# Nanobody substitutions against a Corynebacterium translation initiation inhibitor

Target, the translation initiation inhibitor from Corynebacterium: MVAFDSDANIVGEGDIEAQTEQVFKNLQAVVEEAGGTINNIVSTTTYLADVTDAPVVNAARARYFTGEVLPTHTVIGVVALARPQFLVEISAVAYLGDL

Starting nanobody, numbered sequentially like the target: QVQLVESGGGSVQPGESLRLSCQASGRDIRVLFWAWYRQAPGKQRELVARIYSDGSAEYGDSAWGRFTISRDNTRNTVYLQMTSLNVEDTAVYYCNGGAVDRNGRVDLEPYWGRGTQVTVSS

Co-folded model of the target and the binder:
Amino acid sequence: MVAFDSDANIVGEGDIEAQTEQVFKNLQAVVEEAGGTINNIVSTTTYLADVTDAPVVNAARARYFTGEVLPTHTVIGVVALARPQFLVEISAVAYLGDL
Amino acid sequence: QVQLVESGGGSVQPGESLRLSCQASGRDIRVLFWAWYRQAPGKQRELVARIYSDGSAEYGDSAWGRFTISRDNTRNTVYLQMTSLNVEDTAVYYCNGGAVDRNGRVDLEPYWGRGTQVTVSS
Repeated sequence: MVAFDSDANIVGEGDIEAQTEQVFKNLQAVVEEAGGTINNIVSTTTYLADVTDAPVVNAARARYFTGEVLPTHTVIGVVALARPQFLVEISAVAYLGDL
Repeated sequence: QVQLVESGGGSVQPGESLRLSCQASGRDIRVLFWAWYRQAPGKQRELVARIYSDGSAEYGDSAWGRFTISRDNTRNTVYLQMTSLNVEDTAVYYCNGGAVDRNGRVDLEPYWGRGTQVTVSS
């Protein structure tokens, strides 16, 4: 998941905090459409163009994941993301069980 | 594992109609939402239409009144009926969607099709 708005346009170019917030909003929107909540996310992988941005992502995780069991968290520094404007990408998996 | 395949693109004259289709491949999946996006040369990608699991739909400004999105859940297929086409509708049209597999697993990265070209020229 990357920082696209509802029109699939880039949000927060050059702004890691804005991009990270939009990414979490997008993750939440998808899992809620599936009938779950953000706390159904069990695994995340974070790709950063600059790994020194990891504290920004960690702060957003603390705001969004409020359950007792947090998702797994892997952080990977990459040479480039699919578009140069993206500073962060988060892949996530949710399990909804028998909902 | 889930693939989206668009069809129905082509060349038409102004005022004509096209129907785009997109089918999700995969067994025992439930598609949560579908969307159509388009990107003309030199322009940003824009939302054309979105349809949710309850059948409600949203339309981008360029599509309002002319395009209709619909879905067939039994075939895991979304449609875009385009009418009154004009030259400004020339673009690559992309199918997009999210799905739940038979194990209740949701990959939260939406799936994208490769796109289908629509060309409107006199």

All structures and binding outcomes here were predicted computationally, and none was measured.

## Mutant 1: glycine in place of Leu32, aspartate in place of Arg50, alanine in place of Tyr52

In the starting nanobody, Leu32 of CDR1 rested against the target's Ala34. In CDR2, Arg50 hydrogen-bonded to the backbone of target Ser6, and Tyr52 lay against target Glu33.

The mutant ranked lower than the start, which remained the running best. It had no reliable pose. Lost packing or a new negative charge near Glu33 could have been responsible.

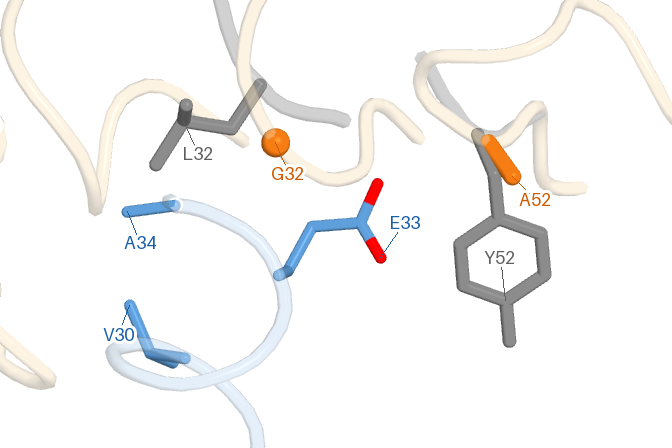
Glycine in place of Leu32 and alanine in place of Tyr52, overlaid on the earlier pose near target Val30, Glu33 and Ala34, with old side chains gray, new ones orange and target residues blue. Dashes in these pictures mark polar contacts in a single prediction; some don't hold up in repeat predictions, and the text doesn't count them.

## Mutant 2: aspartate in place of Arg105

The binder's Arg105, in CDR3, only grazed the target strand at Val93, Ala94 and Tyr95.

This substitution ranked lower, and the model could not place the nanobody with confidence. A short, charged carboxylate probably suited that largely nonpolar stretch poorly.

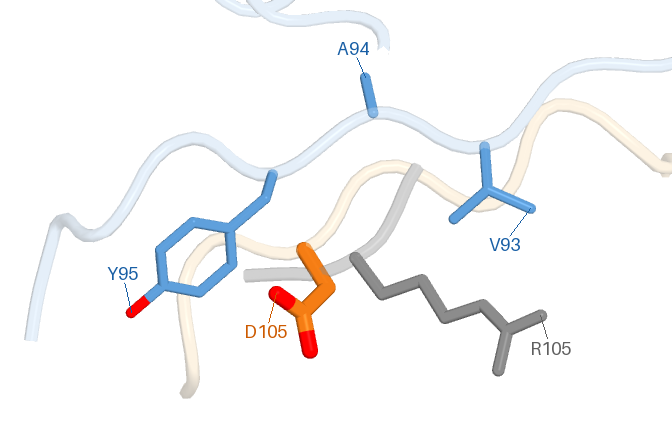
Aspartate in place of Arg105, beside target Val93, Ala94 and Tyr95.

## Mutant 3: valine in place of Leu32, asparagine in place of Arg50, alanine in place of Val100

The binder's Leu32 touched target Ala34, and Arg50 bonded to the target's Ser6 backbone. Val100, in CDR3, had no consistent contact.

The combination ranked below the running best and left the docking uncertain. Shorter side chains at 32 and 50 may have fallen short of their partners, but no substitution was isolated.

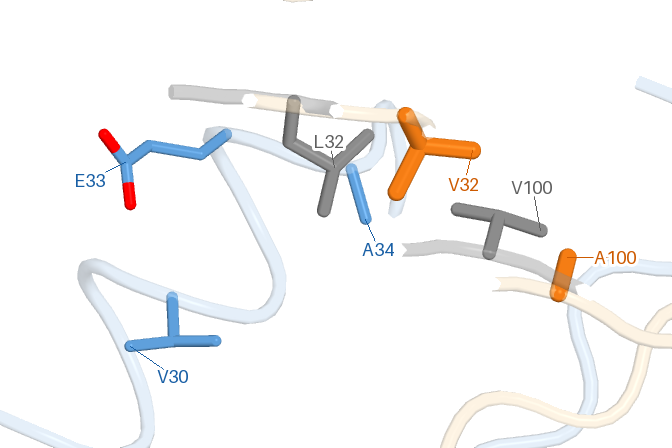
Valine in place of Leu32 and alanine in place of Val100, with target Val30, Glu33 and Ala34.

## Mutant 4: glycine in place of Arg30, phenylalanine in place of Tyr52, leucine in place of Asp107

The binder's Arg30, in CDR1, made no lasting contact. Tyr52 leaned on target Glu33, and Asp107 of CDR3 brushed target Ala92.

The mutant ranked lower, with no dependable pose. The old contacts were too sparse to explain why.

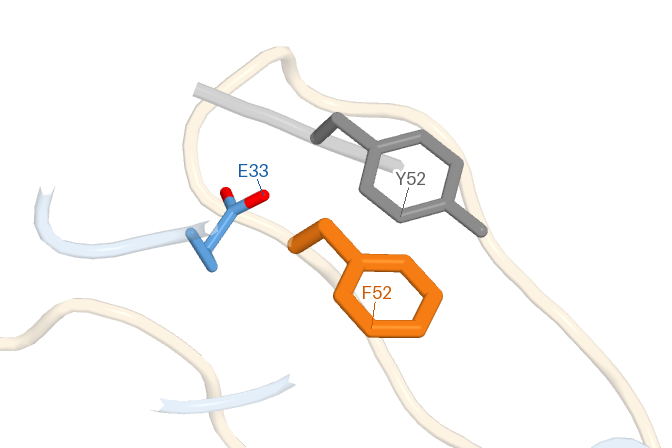
Phenylalanine in place of Tyr52, next to target Glu33.

## Mutant 5: asparagine in place of Phe33, methionine in place of Asp107, histidine in place of Glu109

Phe33 of CDR1 sat on the target helix at Val30 and Glu33, while Asp107 scarcely reached target Ala92. Glu109 of CDR3 hydrogen-bonded to the target's Met1 backbone, close to the like charge of target Glu89.

Together these ranked lower, and no clear binding arrangement emerged. Losing the aromatic ring against the helix may have outweighed any relief of charge repulsion.

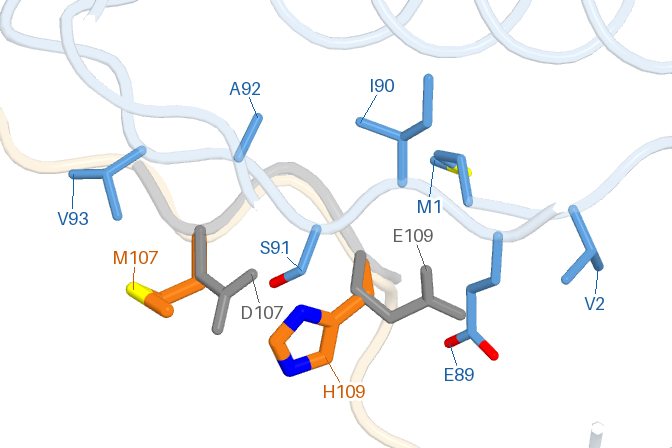
Histidine in place of Glu109 and methionine in place of Asp107, near target Met1, Glu89 and Ala92.

## Mutant 6: aspartate in place of Gly104

Gly104 of CDR3 shared a main-chain hydrogen bond with the target's Leu96.

The running best stayed ahead, as this mutant ranked lower and lacked a credible pose. Aspartate may have brought an unpaired charge too near the nonpolar leucine.

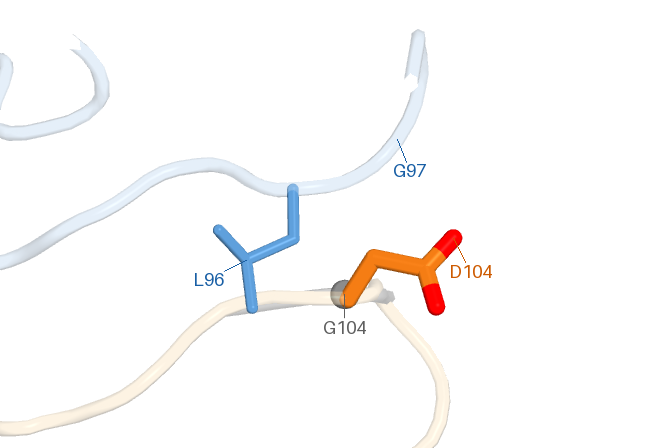
Aspartate in place of Gly104, beside target Leu96 and Gly97.

## Mutant 7: asparagine in place of Val106

Val106 of CDR3 paired its backbone with target Ala94 and set its side chain against target Leu96.

Asparagine ranked lower, leaving the nanobody's position unresolved. Its polar amide was probably a poor substitute on this hydrophobic patch.

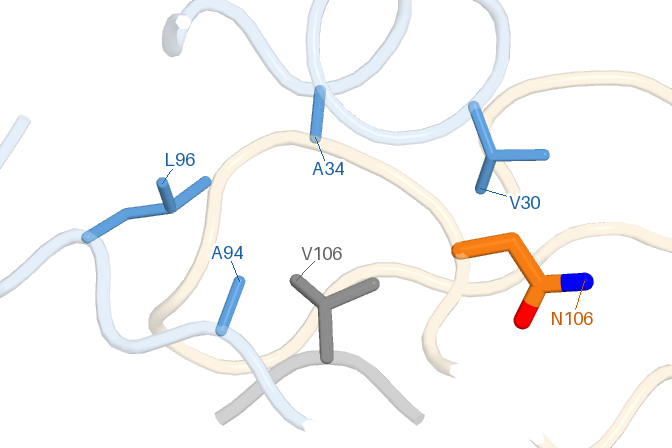
Asparagine in place of Val106, overlaid on the earlier pose among target Val30, Ala34, Ala94 and Leu96.

## Mutant 8: glutamine in place of Arg50, asparagine in place of Asp107

The binder's Arg50 reached the backbone of target Ser6, and Asp107 made glancing contact with target Ala92.

The pair ranked lower and gave no trustworthy complex. Both substitutions removed a charge, and either might have mattered.

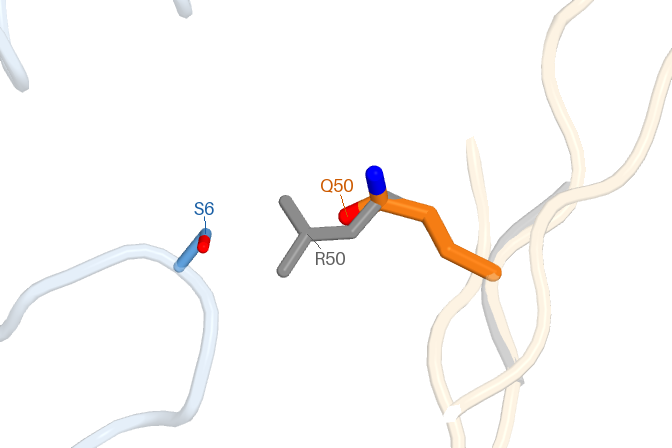
Glutamine in place of Arg50, overlaid on the earlier pose near target Ser6.

## Mutant 9: glycine in place of Arg50, asparagine in place of Tyr52

These CDR2 residues touched the target's Ser6 backbone and Glu33, respectively.

The mutant ranked lower, and its docking was indeterminate. Every replacement of Arg50 had fared poorly, which suggested a role for its length or charge, although it was never changed alone.

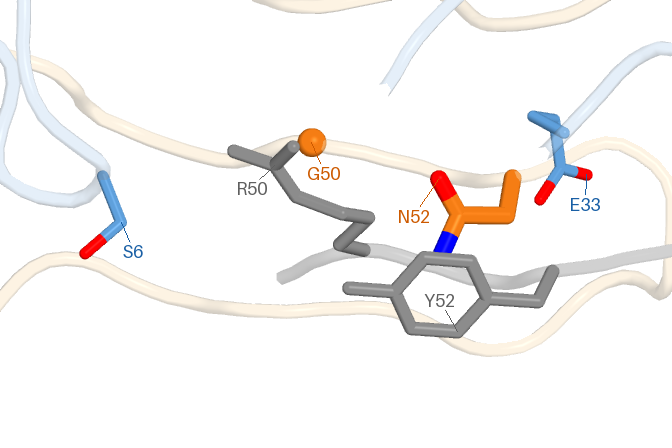
Asparagine in place of Tyr52 and glycine in place of Arg50, with target Ser6 and Glu33.

## Mutant 10: phenylalanine in place of Val106

The binder's Val106 had a backbone bond to target Ala94 and side-chain contact with target Leu96.

Phenylalanine ranked higher, and this mutant became the running best. Phe106 kept the backbone bond and packed against target Val30, Ala34, Ala94 and Leu96. The larger ring seemed to fill a hydrophobic space between helix and strand, consistent with the result for asparagine.

Elsewhere, the binder's Arg50 formed a salt bridge with target Glu33, Arg30 bonded to the backbone of target Leu99, and Leu108 met target Val93. Framework Tyr37 lost contact with target Ser6 and Ala8, and framework Arg45 no longer lay near the like charge of target Arg83.

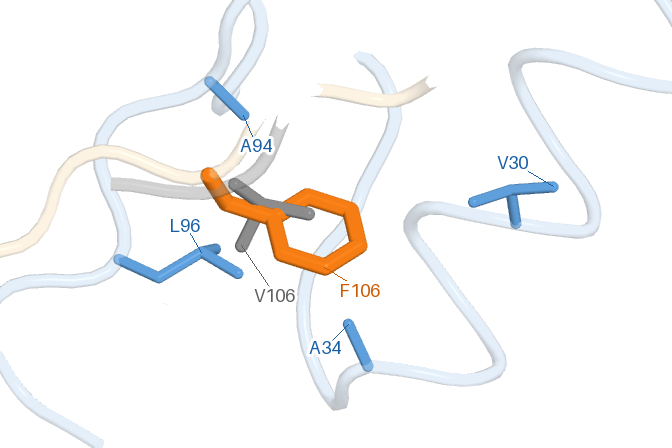
Phenylalanine in place of Val106, among target Val30, Ala34, Ala94 and Leu96.

## Mutant 11: tyrosine in place of Gly104, tryptophan in place of Asp107

In the new running best, Gly104 bonded to the backbone of target Leu96, and Asp107 skimmed target Ala92.

The mutant ranked lower and was set aside. Tyr104 kept the backbone bond and lay against target Tyr95, Leu96 and Gly97, while Trp107 touched target Val93. The binder's Arg30 lost its bond to target Leu99, so the added packing may have come at the cost of fit elsewhere.

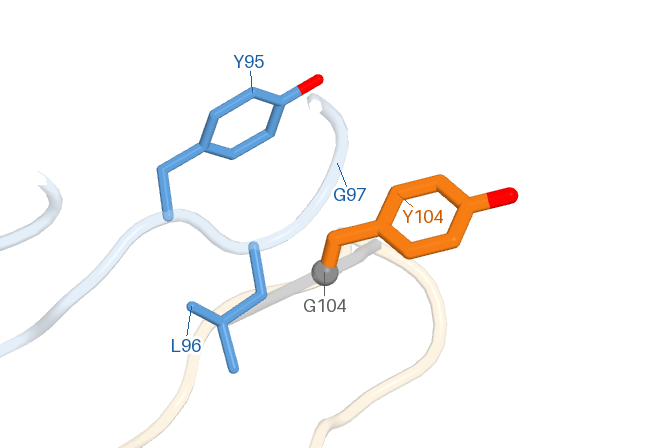
Tyrosine in place of Gly104, beside target Tyr95, Leu96 and Gly97.

## Mutant 12: tryptophan in place of Asp107

Here only the binder's Asp107, with its light touch on target Ala92, was changed.

It ranked far lower than the running best, without a convincing pose. Tyr104 had therefore apparently cushioned tryptophan's effect in the previous mutant. Contacts did not explain the drop; aspartate, whose every replacement appeared in a lower-ranked mutant, may have supported the shape of CDR3.

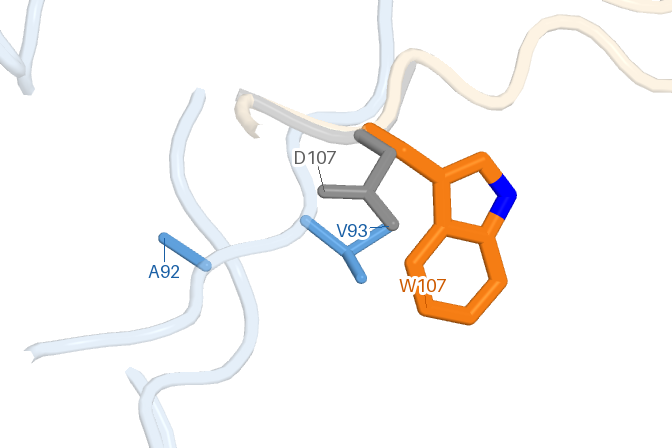
Tryptophan in place of Asp107, near target Ala92 and Val93.

## Mutant 13: arginine in place of both Tyr52 and Ser53

The binder's Tyr52 lay against target Glu33. Ser53 of CDR2, whose backbone had bonded to that glutamate at the start, now had no persistent contact.

Ranking higher, this mutant took over as the running best. Arg52 kept the packing on Glu33 and added a salt bridge to it, while Arg53 just reached target Leu99. Positive charge probably suited this acidic spot, though the two substitutions were not separated.

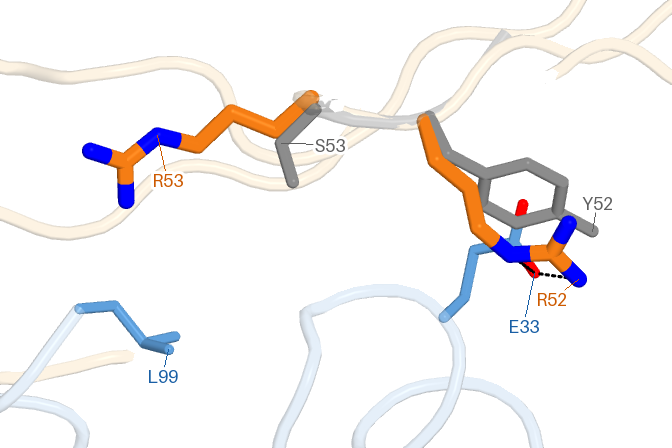
Arginine in place of Tyr52 and Ser53, with target Glu33 and Leu99.

## Mutant 14: leucine in place of Gly98, aspartate in place of Asn103

In CDR3, Gly98 had no regular contact and Asn103 grazed target Tyr95.

The mutant ranked far lower and was dropped. Leu98 met target Val30, Asp103 brushed target Tyr95 and Gly97, and Leu108 gained contact with target Val31. However, the binder's Phe106 lost its packing on Val30, Phe33 on target Ala34, and Arg105 on target Val93. Leucine may have crowded the aromatic rings, although the aspartate could also have contributed.

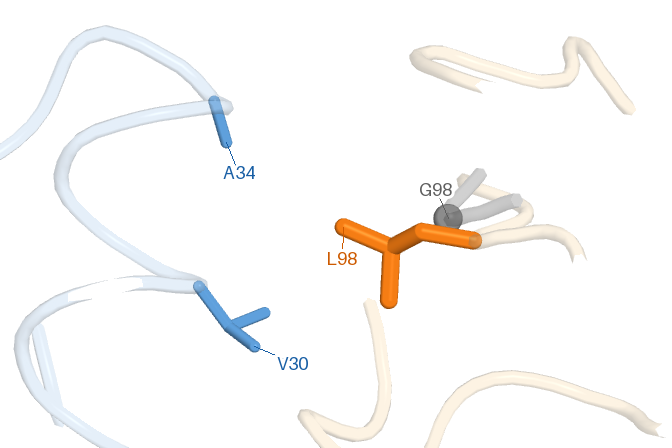
Leucine in place of Gly98, near target Val30 and Ala34.

## Mutant 15: lysine in place of Arg53, tyrosine in place of both Val100 and Phe106

The binder's Arg53 and Val100 lightly touched target Leu99 and Leu96, respectively. Phe106 sat among target Val30, Ala34, Ala94 and Leu96, its backbone bonded to Ala94.

This combination ranked far below the running best. Lys53 and Tyr106 kept their predecessors' contacts, and Tyr100 bonded to the target's Leu99 backbone, but the binder's Phe33 came away from target Ala34. Such modest shifts hardly explained the fall. Burying a hydroxyl at 106 was one possible cost.

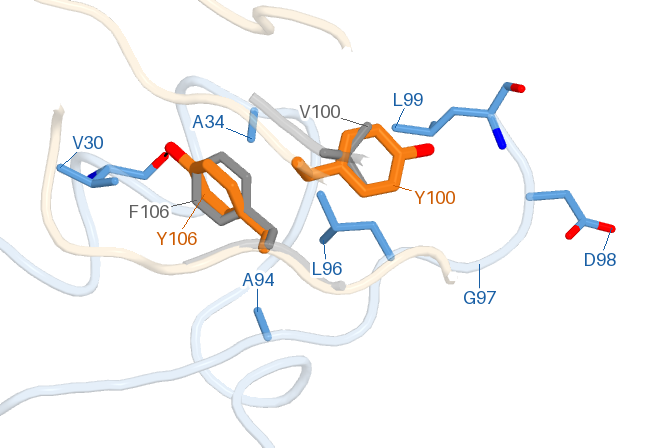
Tyrosine in place of Phe106 and Val100, with target Val30, Ala34, Ala94, Leu96 and Leu99.

## Mutant 16: threonine in place of Ala57, alanine in place of Val100, phenylalanine in place of Arg105

Ala57 of CDR2 had no stable contact, Val100 brushed target Leu96, and Arg105 rested on target Val93.

The mutant ranked higher and became the running best. Phe105 covered target Val93 and Tyr95, Ala100 grazed target Leu99, and Thr57 still had no steady partner. The binder's Arg53 now bonded to the backbones of target Glu33 and Ala34 and packed against the latter. Arg52 lost its salt bridge, and Phe106 its packing on target Ala94. An aromatic ring plausibly suited the strand where aspartate had not, but the gain could not be assigned to one substitution.

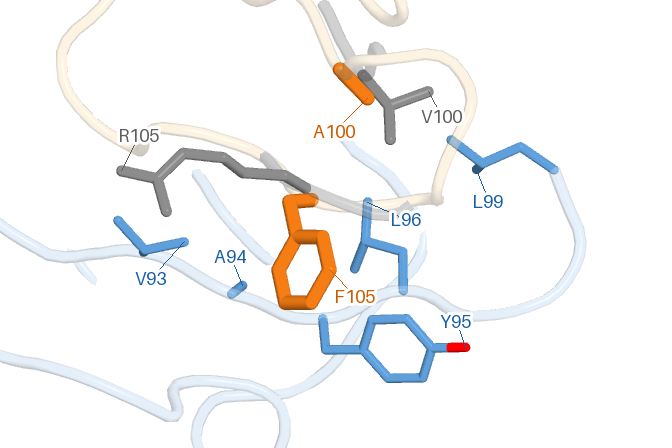
Phenylalanine in place of Arg105 and alanine in place of Val100, with target Val93, Tyr95, Leu96 and Leu99.

## The best design and what the target wanted

Mutant 16 was the overall best, having accumulated Arg52, Arg53, Thr57, Ala100, Phe105 and Phe106. It ranked far higher than the start, with moderate confidence in its predicted interface.

Final nanobody: QVQLVESGGGSVQPGESLRLSCQASGRDIRVLFWAWYRQAPGKQRELVARIRRDGSTEYGDSAWGRFTISRDNTRNTVYLQMTSLNVEDTAVYYCNGGAADRNGFFDLEPYWGRGTQVTVSS

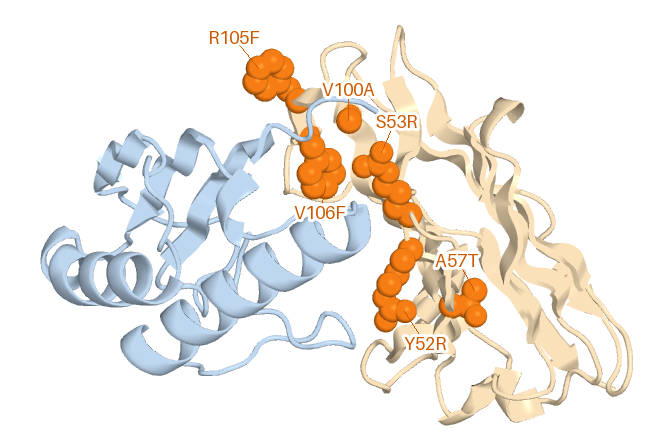
The final complex, with the target pale blue, the binder pale orange and side chains that differ from the start as orange spheres.

The predictions favored a CDR3 running along the target's strand and adjoining loop, with the backbones of binder Gly104, Phe106 and Leu108 bonded to target Leu96, Ala94 and Ala92. Hydrophobic side chains completed that contact. Phenylalanine at 106, the only gain traced to a single substitution, bridged target Val30, Ala34 and Leu96. Leu108 nestled against target Leu27, Val30, Ile41 and the strand, and Phe105 covered target Val93 and Tyr95.

On the target helix, the favored design kept nonpolar Leu32 and Phe33 near Ala34 and gathered arginines at 50, 52 and 53 around Glu33, with Arg50 providing the salt bridge. At the edges, binder Arg30 and Glu109 bonded to the backbones of target Leu99 and Met1.

The predictions disfavored aspartate at binder positions 104 and 105, asparagine at 106 and tryptophan at 107. Less certainly, since these changes came only in combinations, they argued against shortening Leu32, Phe33 or Arg50, adding bulk at Gly98, and putting tyrosine at 100 or 106.